User: Here is a nanobody design against a head-tail joining protein from Dolichocephalovirinae.

Target: MASLSKVIQRGVDTAFKAIGDIAKPGTWRQIRTTGTNAIDITGGVPIQPYTDYPLPRVVFARFKQEETDHTTITLNDQKVLFPRQDLPVEPADSDAVIDSKGRLWQVVRVMSPPADAVVICQVRAS

Starting binder: EVQLVESGGGLVQPGGSLRLSCTTSTSLLRIFFMGWYRQAPGKQRELVASILSSDATSYADSMKGRFTISRDNARNTVFLEMNNLTTEDTAVYYCNALFATKDGEILDYWGQGTQVTVSS

Backbone model:
């Protein structure tokens, strides 16, 4: 995981603290992909293991319905933000977020660059 | 109702500079997150720079040293200063804001975009 300056880390902490209970705990589900084609060659059903990482402070943001572009953003899509410093692995489009109520959100796209201070994703409820 | 209006795009030579502005219809003090995104034809929208309510800034690696995000709370405006532009910076640039409502929700608003074209 890339190191962030202490000044940036403090600024992220301050911003997420300022919104209080809007930032709720959640879980990042990393989908591990195999690099082998052996399962595909044999015709077997692949095992899709995952690893869950706790996220202490996750923000969900809704699109305003009248201003959404319905061609690329659906009514159930949301934006998820959390501090990059809270996740010890690289986020990927194959991953998922579990919210504080246990609902699974599939990552549609990771919008933030890898070393950014805040991870930002477009997510969609399954 | 929050509106975001981008301005400052245009045609510029390689190596040139532009300053984009994003003016909000409400106080920047209510904004948790402001971001500049860009989208080139046939590509997905990508984050270029962001600023949090604490003034913590962040940049995509390819923008570091060339782009600067800043804000002027008195004018409800966030700026993106872009220097040493190349043809690969040609895109529509969008302003994005996450606003906290009185009900404790965060809403995601986008501007209409401003075209930046870098061409010799």
């Amino acid at each position: 995981m890339a190191s962030l300056s202490k000044v940036i880390q403090r600024g992220v902490d301050t911003a997420f603290k300022a919104i209080g209970d809007i930032a709720k705990p959640g879980t990042w589900r990393q989908i591990r992909t195999t690099g082998t084609n052996a399962i595909d060659i044999t015709g077997g059903v692949p095992i899709q293991p995952y690893t869950d990482y706790p996220l202490p402070r996750v923000v969900f943001a809704r699109f305003k319905q009248e201003e959404t572009d319905h061609t690329t953003i659906t009514l159930n899509d949301q934006k998820v933000l959390f501090p990059r410093q809270d996740l010890p692995v690289e986020p990927a489009d194959s991953d998922a977020v579990i919210d504080s109520k246990g609902r699974l959100w599939q990552v549609v796209r990771v919008m933030s660059p890898p070393a950014d201070a805040v991870v930002i994703c477009q997510v969609r409820a399954s | 109702e929050v509106q975001l209006v981008e301005s400052g795009g245009g045609l510029v030579q390689p190596g040139g500079s532009l300053r984009l502005s994003c003016t909000t219809s409400t106080s920047l003090l209510r904004i948790f997150f402001m971001g500049w995104y860009r989208q080139a034809p046939g590509k997905q929208r990508e984050l270029v720079a962001s600023i949090l309510s604490s003034d913590a800034t962040s940049y995509a690696d390819s923008m570091k040293g060339r782009f600067t995000i800043s804000r002027d709370n008195a004018r409800n405006t966030v700026f993106l200063e872009m220097n040493n532009l190349t043809t690969e910076d040609t895109a529509v640039y969008y302003c994005n804001a996450l606003f906290a409502t009185k009900d404790g929700e965060i809403l995601d608003y986008w501007g209409q975009g401003t075209q930046v074209t870098v061409s010799s």

How does it sit?

Expert: Numbering is sequential along each chain, not by an antibody scheme. The binder's CDR1 and CDR2 loops lie against a target helix around Gly11, Ala15 and Ile19, and against nonpolar strand residues such as Leu81. CDR3 mixes hydrophobic packing with salt bridges to the target's Arg62 and Lys79, while the framework reaches the target's Arg109 and Pro113. All structures and outcomes here are computed, not measured.

User: The first step puts arginine in place of Ser50, tyrosine in place of Ser58 and aspartate in place of Ile106. Both CDR2 serines lie by the target's Asp116, with Ser58 hydrogen-bonded to it, and Ile106 in CDR3 packs against the target's Ile22, Val59 and Ala61. Is this a stronger or weaker candidate?

Expert: Much weaker, by prediction, with no reliable pose. A charge in that nonpolar patch is plausibly costly, though the three changes can't be separated.

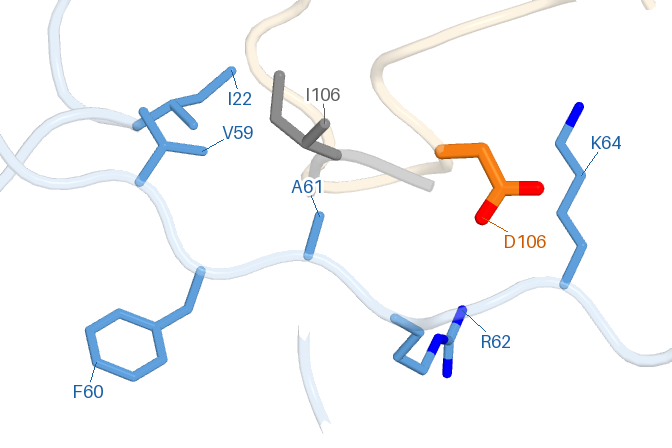
Aspartate in place of Ile106 by the target's Ile22, Val59 and Ala61, with the old side chain gray, the new one orange and target residues blue. Each close-up shows one of several predicted models, with close polar atoms joined by dashes; only those that persist from model to model count as bonds in the text.

User: How is binding affected by valine in place of Phe33, methionine in place of Leu52 and arginine in place of Ser58? Phe33 covers the target's Leu81 and Ile120, and Leu52 meets its Val12, Ala15 and Val118.

Expert: Very negatively, in the prediction. The binder finds no convincing placement. Valine may be too short to fill the ring's space.

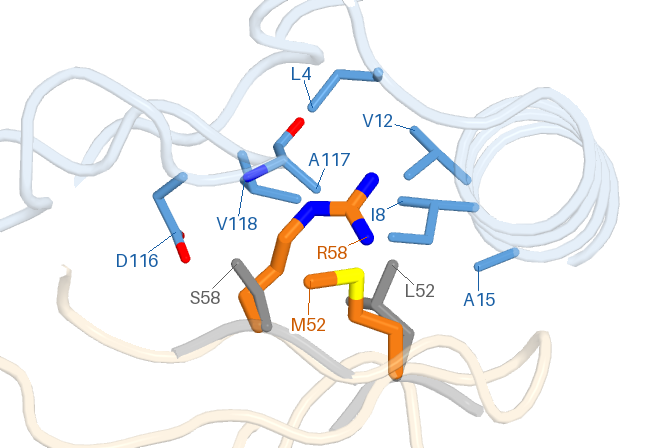
Methionine in place of Leu52 and arginine in place of Ser58, overlaid on the earlier pose near the target's Val12 and Asp116.

User: How would binding shift with leucine in place of both Phe32 and Phe33, and glutamate in place of Tyr59? Phe32 rests on the target's Ala15, Phe16 and Ile19; Tyr59 only grazes its Asp116.

Expert: It is expected to weaken greatly, and the pose is uncertain. Leucine keeps the hydrophobic character but may cover too little surface.

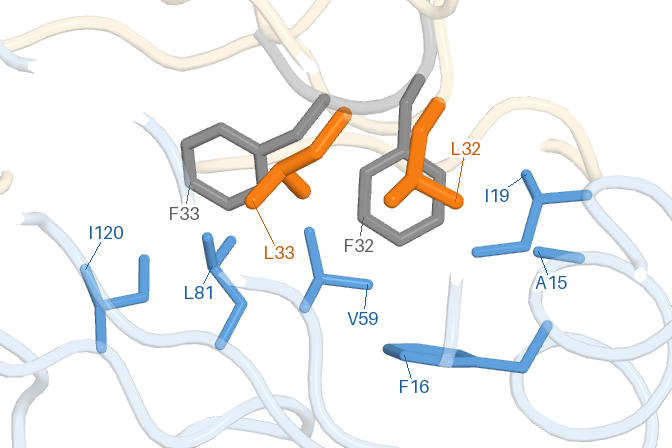
Leucine in place of Phe32 and Phe33, beside the target's Phe16, Ile19 and Leu81.

User: Do isoleucine in place of Ala100 and arginine in place of Gly104 improve recognition? In CDR3, Ala100 has no steady contact, and Gly104 just brushes the target's Ile22.

Expert: Yes, predicted recognition improves, and this becomes the incumbent. Arg104 forms a salt bridge with the target's Asp21, hydrogen-bonds to its Ile19 backbone and lies against its Ile22. Ile100 touches those two isoleucines lightly. The contacts point to arginine, which supplies both charge and a long nonpolar stem, but neither change is tested alone.

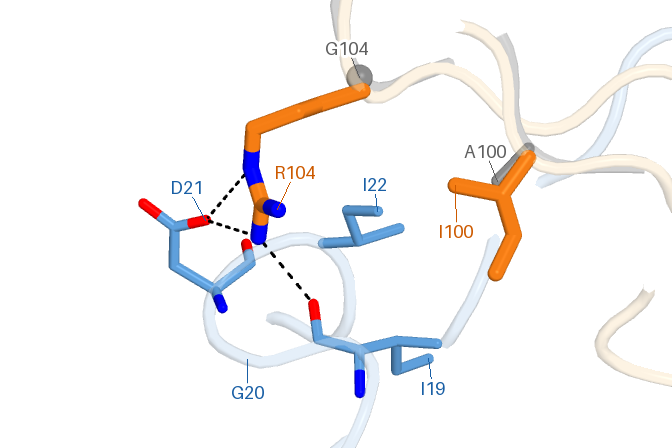
Arginine in place of Gly104 and isoleucine in place of Ala100, by the target's Ile19, Asp21 and Ile22.

User: Take asparagine in place of Ser53, tyrosine in place of Ser54 and proline in place of Leu107. Ser53 skims the target's Ala15, Ser54 hydrogen-bonds to its Gly11 backbone, and Leu107 leans on its Arg62 and Lys64. Does this bind more tightly than the incumbent?

Expert: No, modelled binding is far weaker, without a dependable pose. Tyrosine may not fit so close to the helix, and proline may distort CDR3.

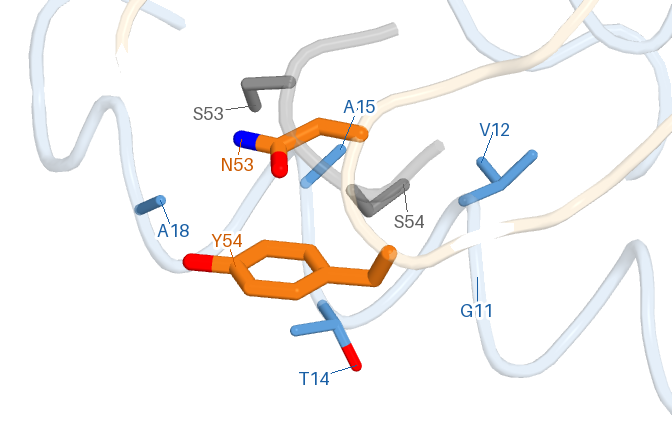
Tyrosine in place of Ser54 and asparagine in place of Ser53, near the target's Gly11, Thr14 and Ala15.

User: Does affinity improve with aspartate in place of Ser58 and lysine in place of Leu98? Ser58 bonds to the target's Asp116 and Ala117, and Leu98 in CDR3 touches its Leu81.

Expert: No, predicted affinity drops sharply and the pose shifts. Asp58 makes backbone hydrogen bonds but sits near the like charge of the target's Asp116. Lys98 leaves the target's Leu81 and scarcely reaches its Ile120. Repulsion and lost hydrophobic packing probably both contribute.

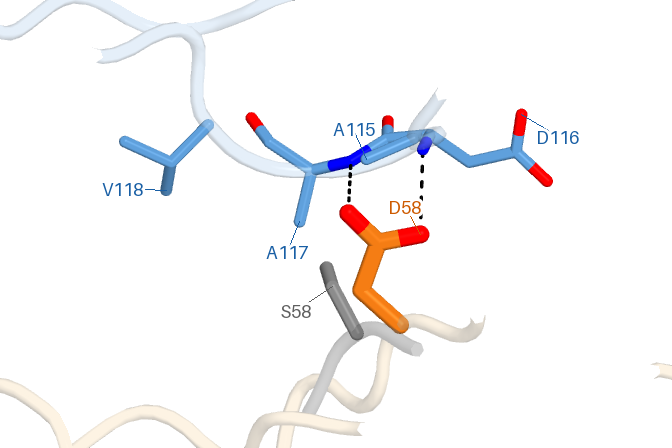
Aspartate in place of Ser58, next to the target's Asp116 and Ala117.

User: What about phenylalanine in place of Arg104, the partner of the target's Asp21, with aspartate in place of Ile106, which packs in its patch and shares a backbone hydrogen bond with the target's Arg62? Stronger or weaker?

Expert: Far weaker, the prediction suggests, and no pose is trustworthy. Phenylalanine cannot make the salt bridge, and aspartate again faces nonpolar neighbors.

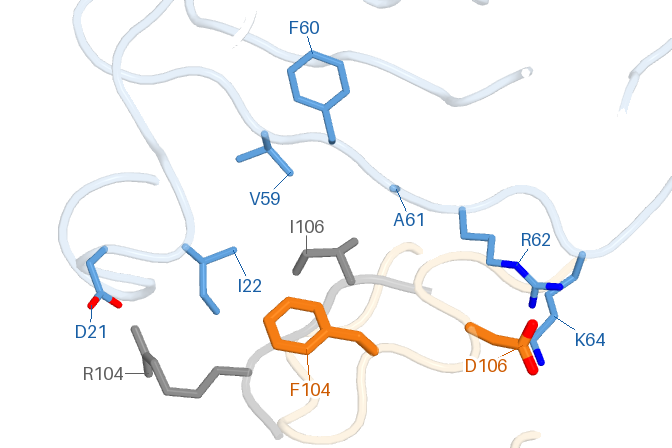
Aspartate in place of Ile106 and phenylalanine in place of Arg104, overlaid on the earlier pose by the target's Asp21, Ile22 and Val59.

User: How is binding affected by arginine in place of Ser58, beside the target's Asp116, and tyrosine in place of Leu98, on its Leu81?

Expert: Negatively, as computed. Arg58 reaches the target's Ile8 and Ala115 backbone but forms no salt bridge with its Asp116. Tyr98 spreads over the target's Lys79, Leu81 and Ile120. Meanwhile, the framework's Tyr37 and Gln44 lose their contacts, so the added bulk may unseat that side.

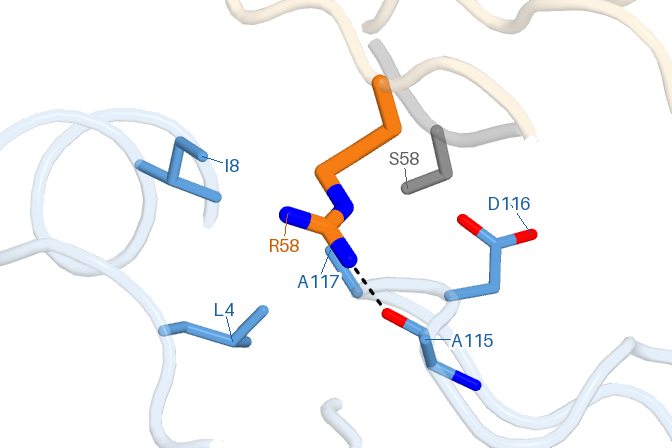
Arginine in place of Ser58, near the target's Ile8, Ala115 and Asp116.

User: How would binding shift with tyrosine in place of Phe33 and phenylalanine in place of both Leu98 and Asp108? The first two share the target's Leu81, and Asp108 forms a salt bridge with its Lys79.

Expert: It would likely weaken greatly, and the modelled binder moves. Tyr33 ends up at the target's Gly11, Phe98 at its Ile19 and Leu81, and Phe108 at its Val118. The extra rings apparently cannot make up for the lost salt bridge and original fit.

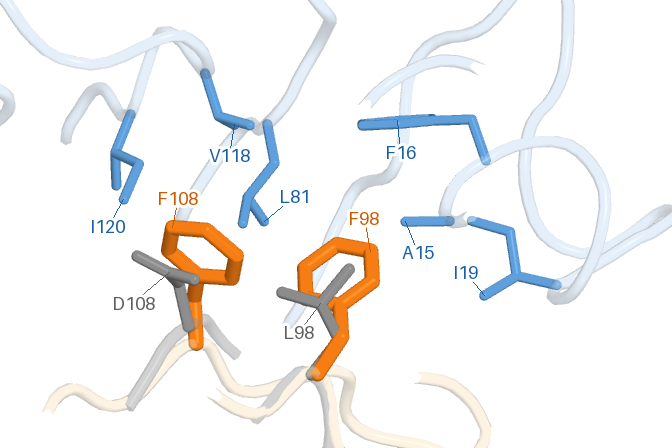
Phenylalanine in place of Asp108 and Leu98, with the old binder overlaid on the new pose, near the target's Ile19, Leu81 and Val118.

User: Is recognition improved by lysine in place of Ser58, at the target's Asp116, and leucine in place of Ile106, at its Ile22, Val59 and Ala61?

Expert: No, predicted recognition is much worse, with no settled pose. Leucine branches differently from isoleucine and may fit less well, but lysine could equally be responsible.

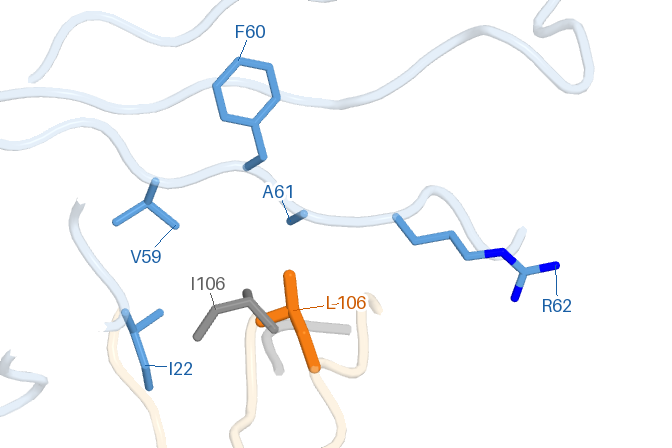
Leucine in place of Ile106, overlaid on the earlier pose by the target's Ile22, Val59 and Ala61.

User: Ser54 nestles against the target's Gly11, Thr14 and Ala15, and Arg104 pairs with its Asp21. Is binding tighter with asparagine in place of Ser54 and phenylalanine in place of Arg104?

Expert: No, it is predicted to be far weaker, and the placement is unresolved. The salt bridge is again forfeited, and asparagine may not reproduce serine's close fit.

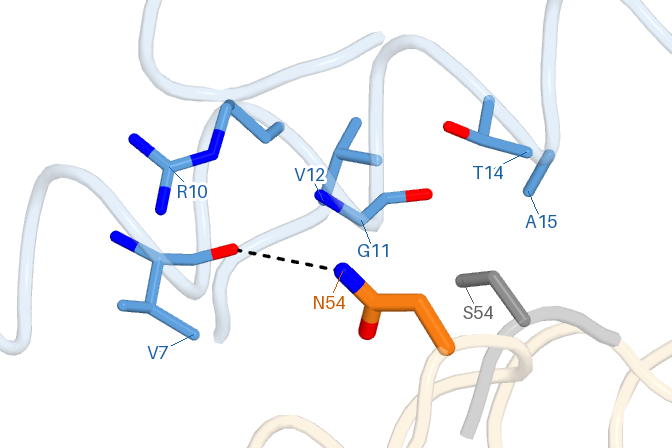
Asparagine in place of Ser54, against the target's Gly11, Thr14 and Ala15.

User: Does affinity rise with glycine in place of Ser54, on the helix, and tryptophan in place of Asp108, at the target's Phe63 and Lys79?

Expert: No, computed affinity falls steeply, and no credible pose emerges. Glycine has no hydroxyl and tryptophan no negative charge, so two polar anchors are probably lost together.

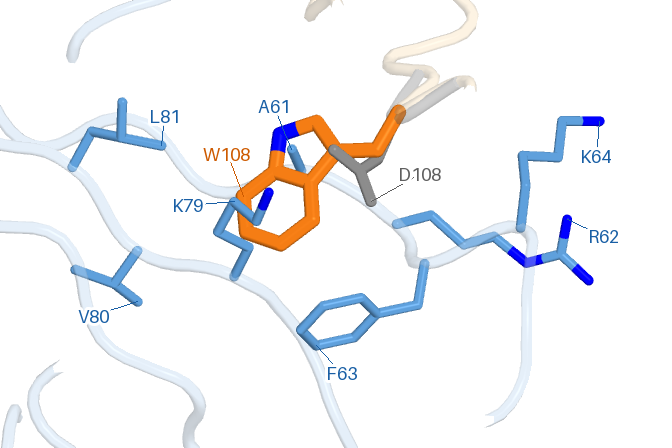
Tryptophan in place of Asp108, overlaid on the earlier pose near the target's Phe63 and Lys79.

User: Consider isoleucine in place of Ser53, leucine in place of Ala56 and glutamate in place of Leu107. The old residues graze the target's Ala15, touch its Gly11, and rest on its Arg62 and Lys64, respectively. Stronger or weaker?

Expert: Stronger, by prediction, and all three carry forward in the new incumbent. Ile53 settles on the target's Ala15, Leu56 extends to its Ile8, and Glu107 forms a salt bridge with its Lys64. Fuller cover of the nonpolar helix face and a matched charge probably outweigh the loss of Ser58's hydrogen bonds, though their shares are unknown.

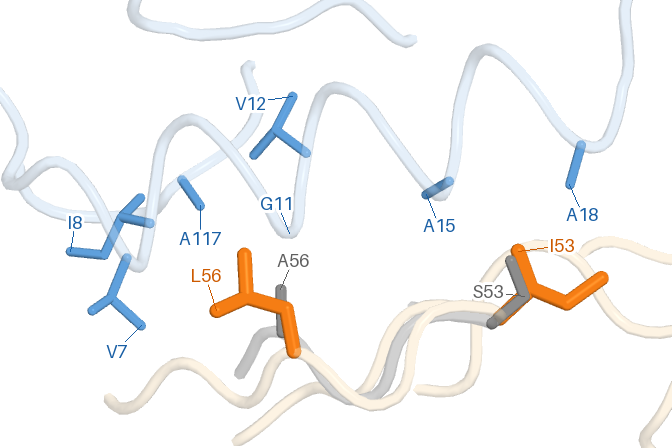
Leucine in place of Ala56 and isoleucine in place of Ser53, along the target's Ile8, Gly11 and Ala15.

User: How is binding affected by tyrosine in place of both Phe32 and Glu107? Phe32 now spans the target's Ala15, Phe16, Ile19 and Leu81, and Glu107 pairs with its Lys64.

Expert: Negatively, in the model. Tyr32 keeps only the target's Ala15 and Ile19, while Tyr107 lies against its Arg62 and Lys64 without a salt bridge. The hydroxyl at 32 may be unwelcome in such nonpolar surroundings.

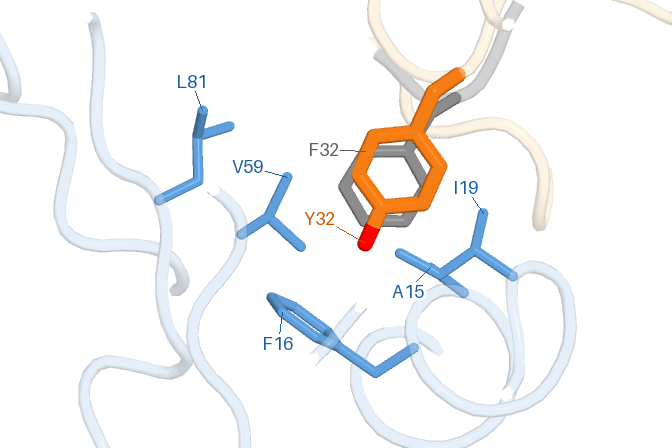
Tyrosine in place of Phe32, by the target's Phe16, Ile19 and Leu81.

User: How would binding shift with serine in place of Phe32, leucine in place of Phe33 and glycine in place of Ser54? Together they cover the target's helix, Leu81 and Ile120.

Expert: It is expected to weaken drastically, with no clear pose. All three side chains shrink, probably leaving that surface poorly covered.

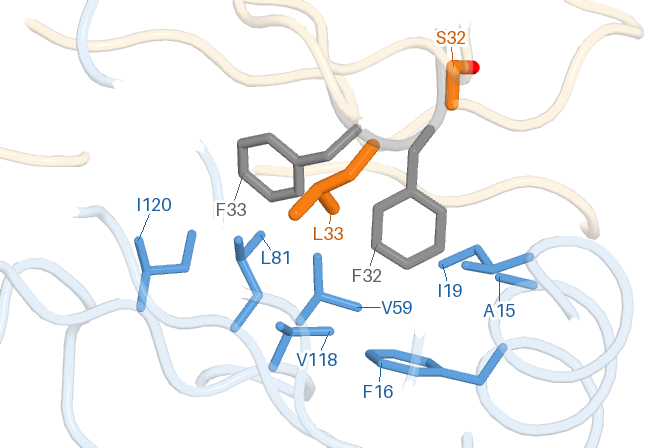
Serine in place of Phe32 and leucine in place of Phe33, near the target's Phe16, Leu81 and Ile120.

User: Does recognition improve with valine in place of Arg104 and tryptophan in place of Asp108, the partners of the target's Asp21 and Lys79?

Expert: No, predicted recognition worsens greatly, and the binder cannot be placed reliably. Removing two salt bridges is the likely cause.

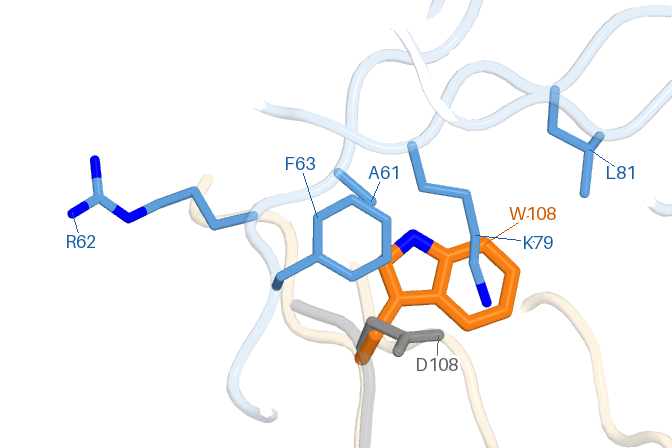
Tryptophan in place of Asp108, overlaid on the earlier pose by the target's Arg62, Phe63 and Lys79.

User: Is binding tighter with leucine in place of Phe32 and Phe33, which share the target's Leu81, and phenylalanine in place of Ile53, on its Ala15?

Expert: No, modelled binding is much weaker. Leu32 reaches the target's Val59 but loses its Phe16, Leu33 keeps only the target's Ile120, and Phe53 moves to its Ala18. The leucines may fill the site less well, though these modest differences don't fully explain so large a drop.

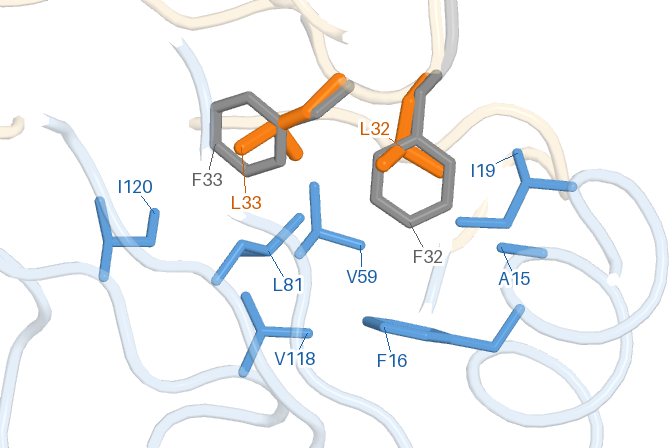
Leucine in place of Phe32 and Phe33, among the target's Phe16, Val59, Leu81 and Ile120.

User: Does affinity improve with isoleucine in place of Phe32, leucine in place of Ile106 and aspartate in place of Tyr109? The first two fill their nonpolar patches, and Tyr109 rests on the target's Lys64.

Expert: No, predicted affinity drops sharply. Asp109 gains a salt bridge to the target's Lys64, but Ile32 retains only the target's Ile19, and Leu106 loses the target's Ala61. The binder's Arg104 and Asp108 also each lose a hydrogen bond to the target's backbone. The new charge pair apparently cannot offset the poorer fit.

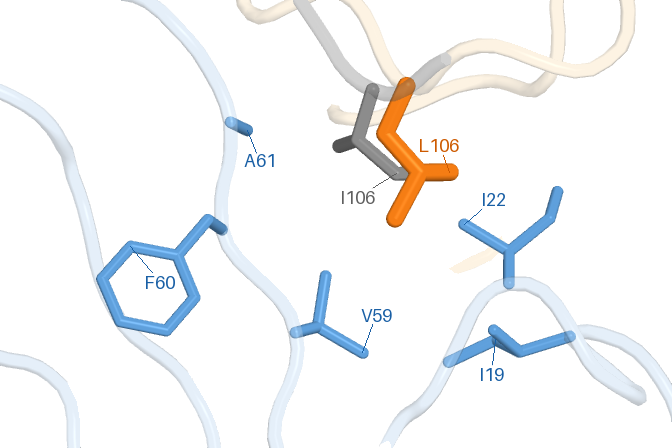
Leucine in place of Ile106, beside the target's Ile22, Val59 and Ala61.

User: Which design comes out best?

Expert: The incumbent carrying Ile53, Leu56, Ile100, Arg104 and Glu107. It is predicted to bind far better than the start, with a confidently modelled interface.

Final binder: EVQLVESGGGLVQPGGSLRLSCTTSTSLLRIFFMGWYRQAPGKQRELVASILISDLTSYADSMKGRFTISRDNARNTVFLEMNNLTTEDTAVYYCNALFITKDREIEDYWGQGTQVTVSS

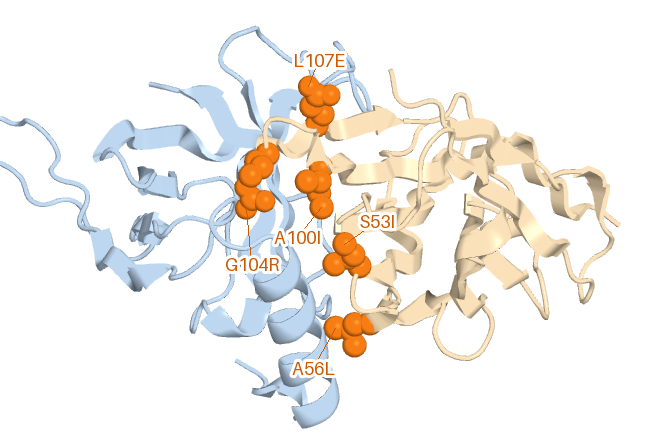
The final complex, with the target pale blue, the binder pale orange and side chains that differ from the start as orange spheres.

User: So what does this target want?

Expert: The predictions favor a close-fitting hydrophobic center with matched charges around it. Since changes come in groups, each position's role is an inference.

On the binder, they favor phenylalanine at 32 and 33 over the target's Phe16, Ile19, Leu81 and Ile120, and isoleucine at 106 against its Ile22, Val59 and Ala61. Along the helix, they favor aliphatic side chains at 52, 53, 56 and 100, with a small hydrogen-bonding serine at 54. The binder's Arg104, Glu107 and Asp108 complement the target's Asp21, Lys64 and Lys79, respectively.

They disfavor shrinking or adding hydroxyls to the two phenylalanines, reshaping or charging Ile106, trading salt bridges for hydrophobic side chains, and putting bulk or charge at 58 or 98. The predicted gains come from building out lightly engaged positions and matching nearby charges while keeping the central contacts intact.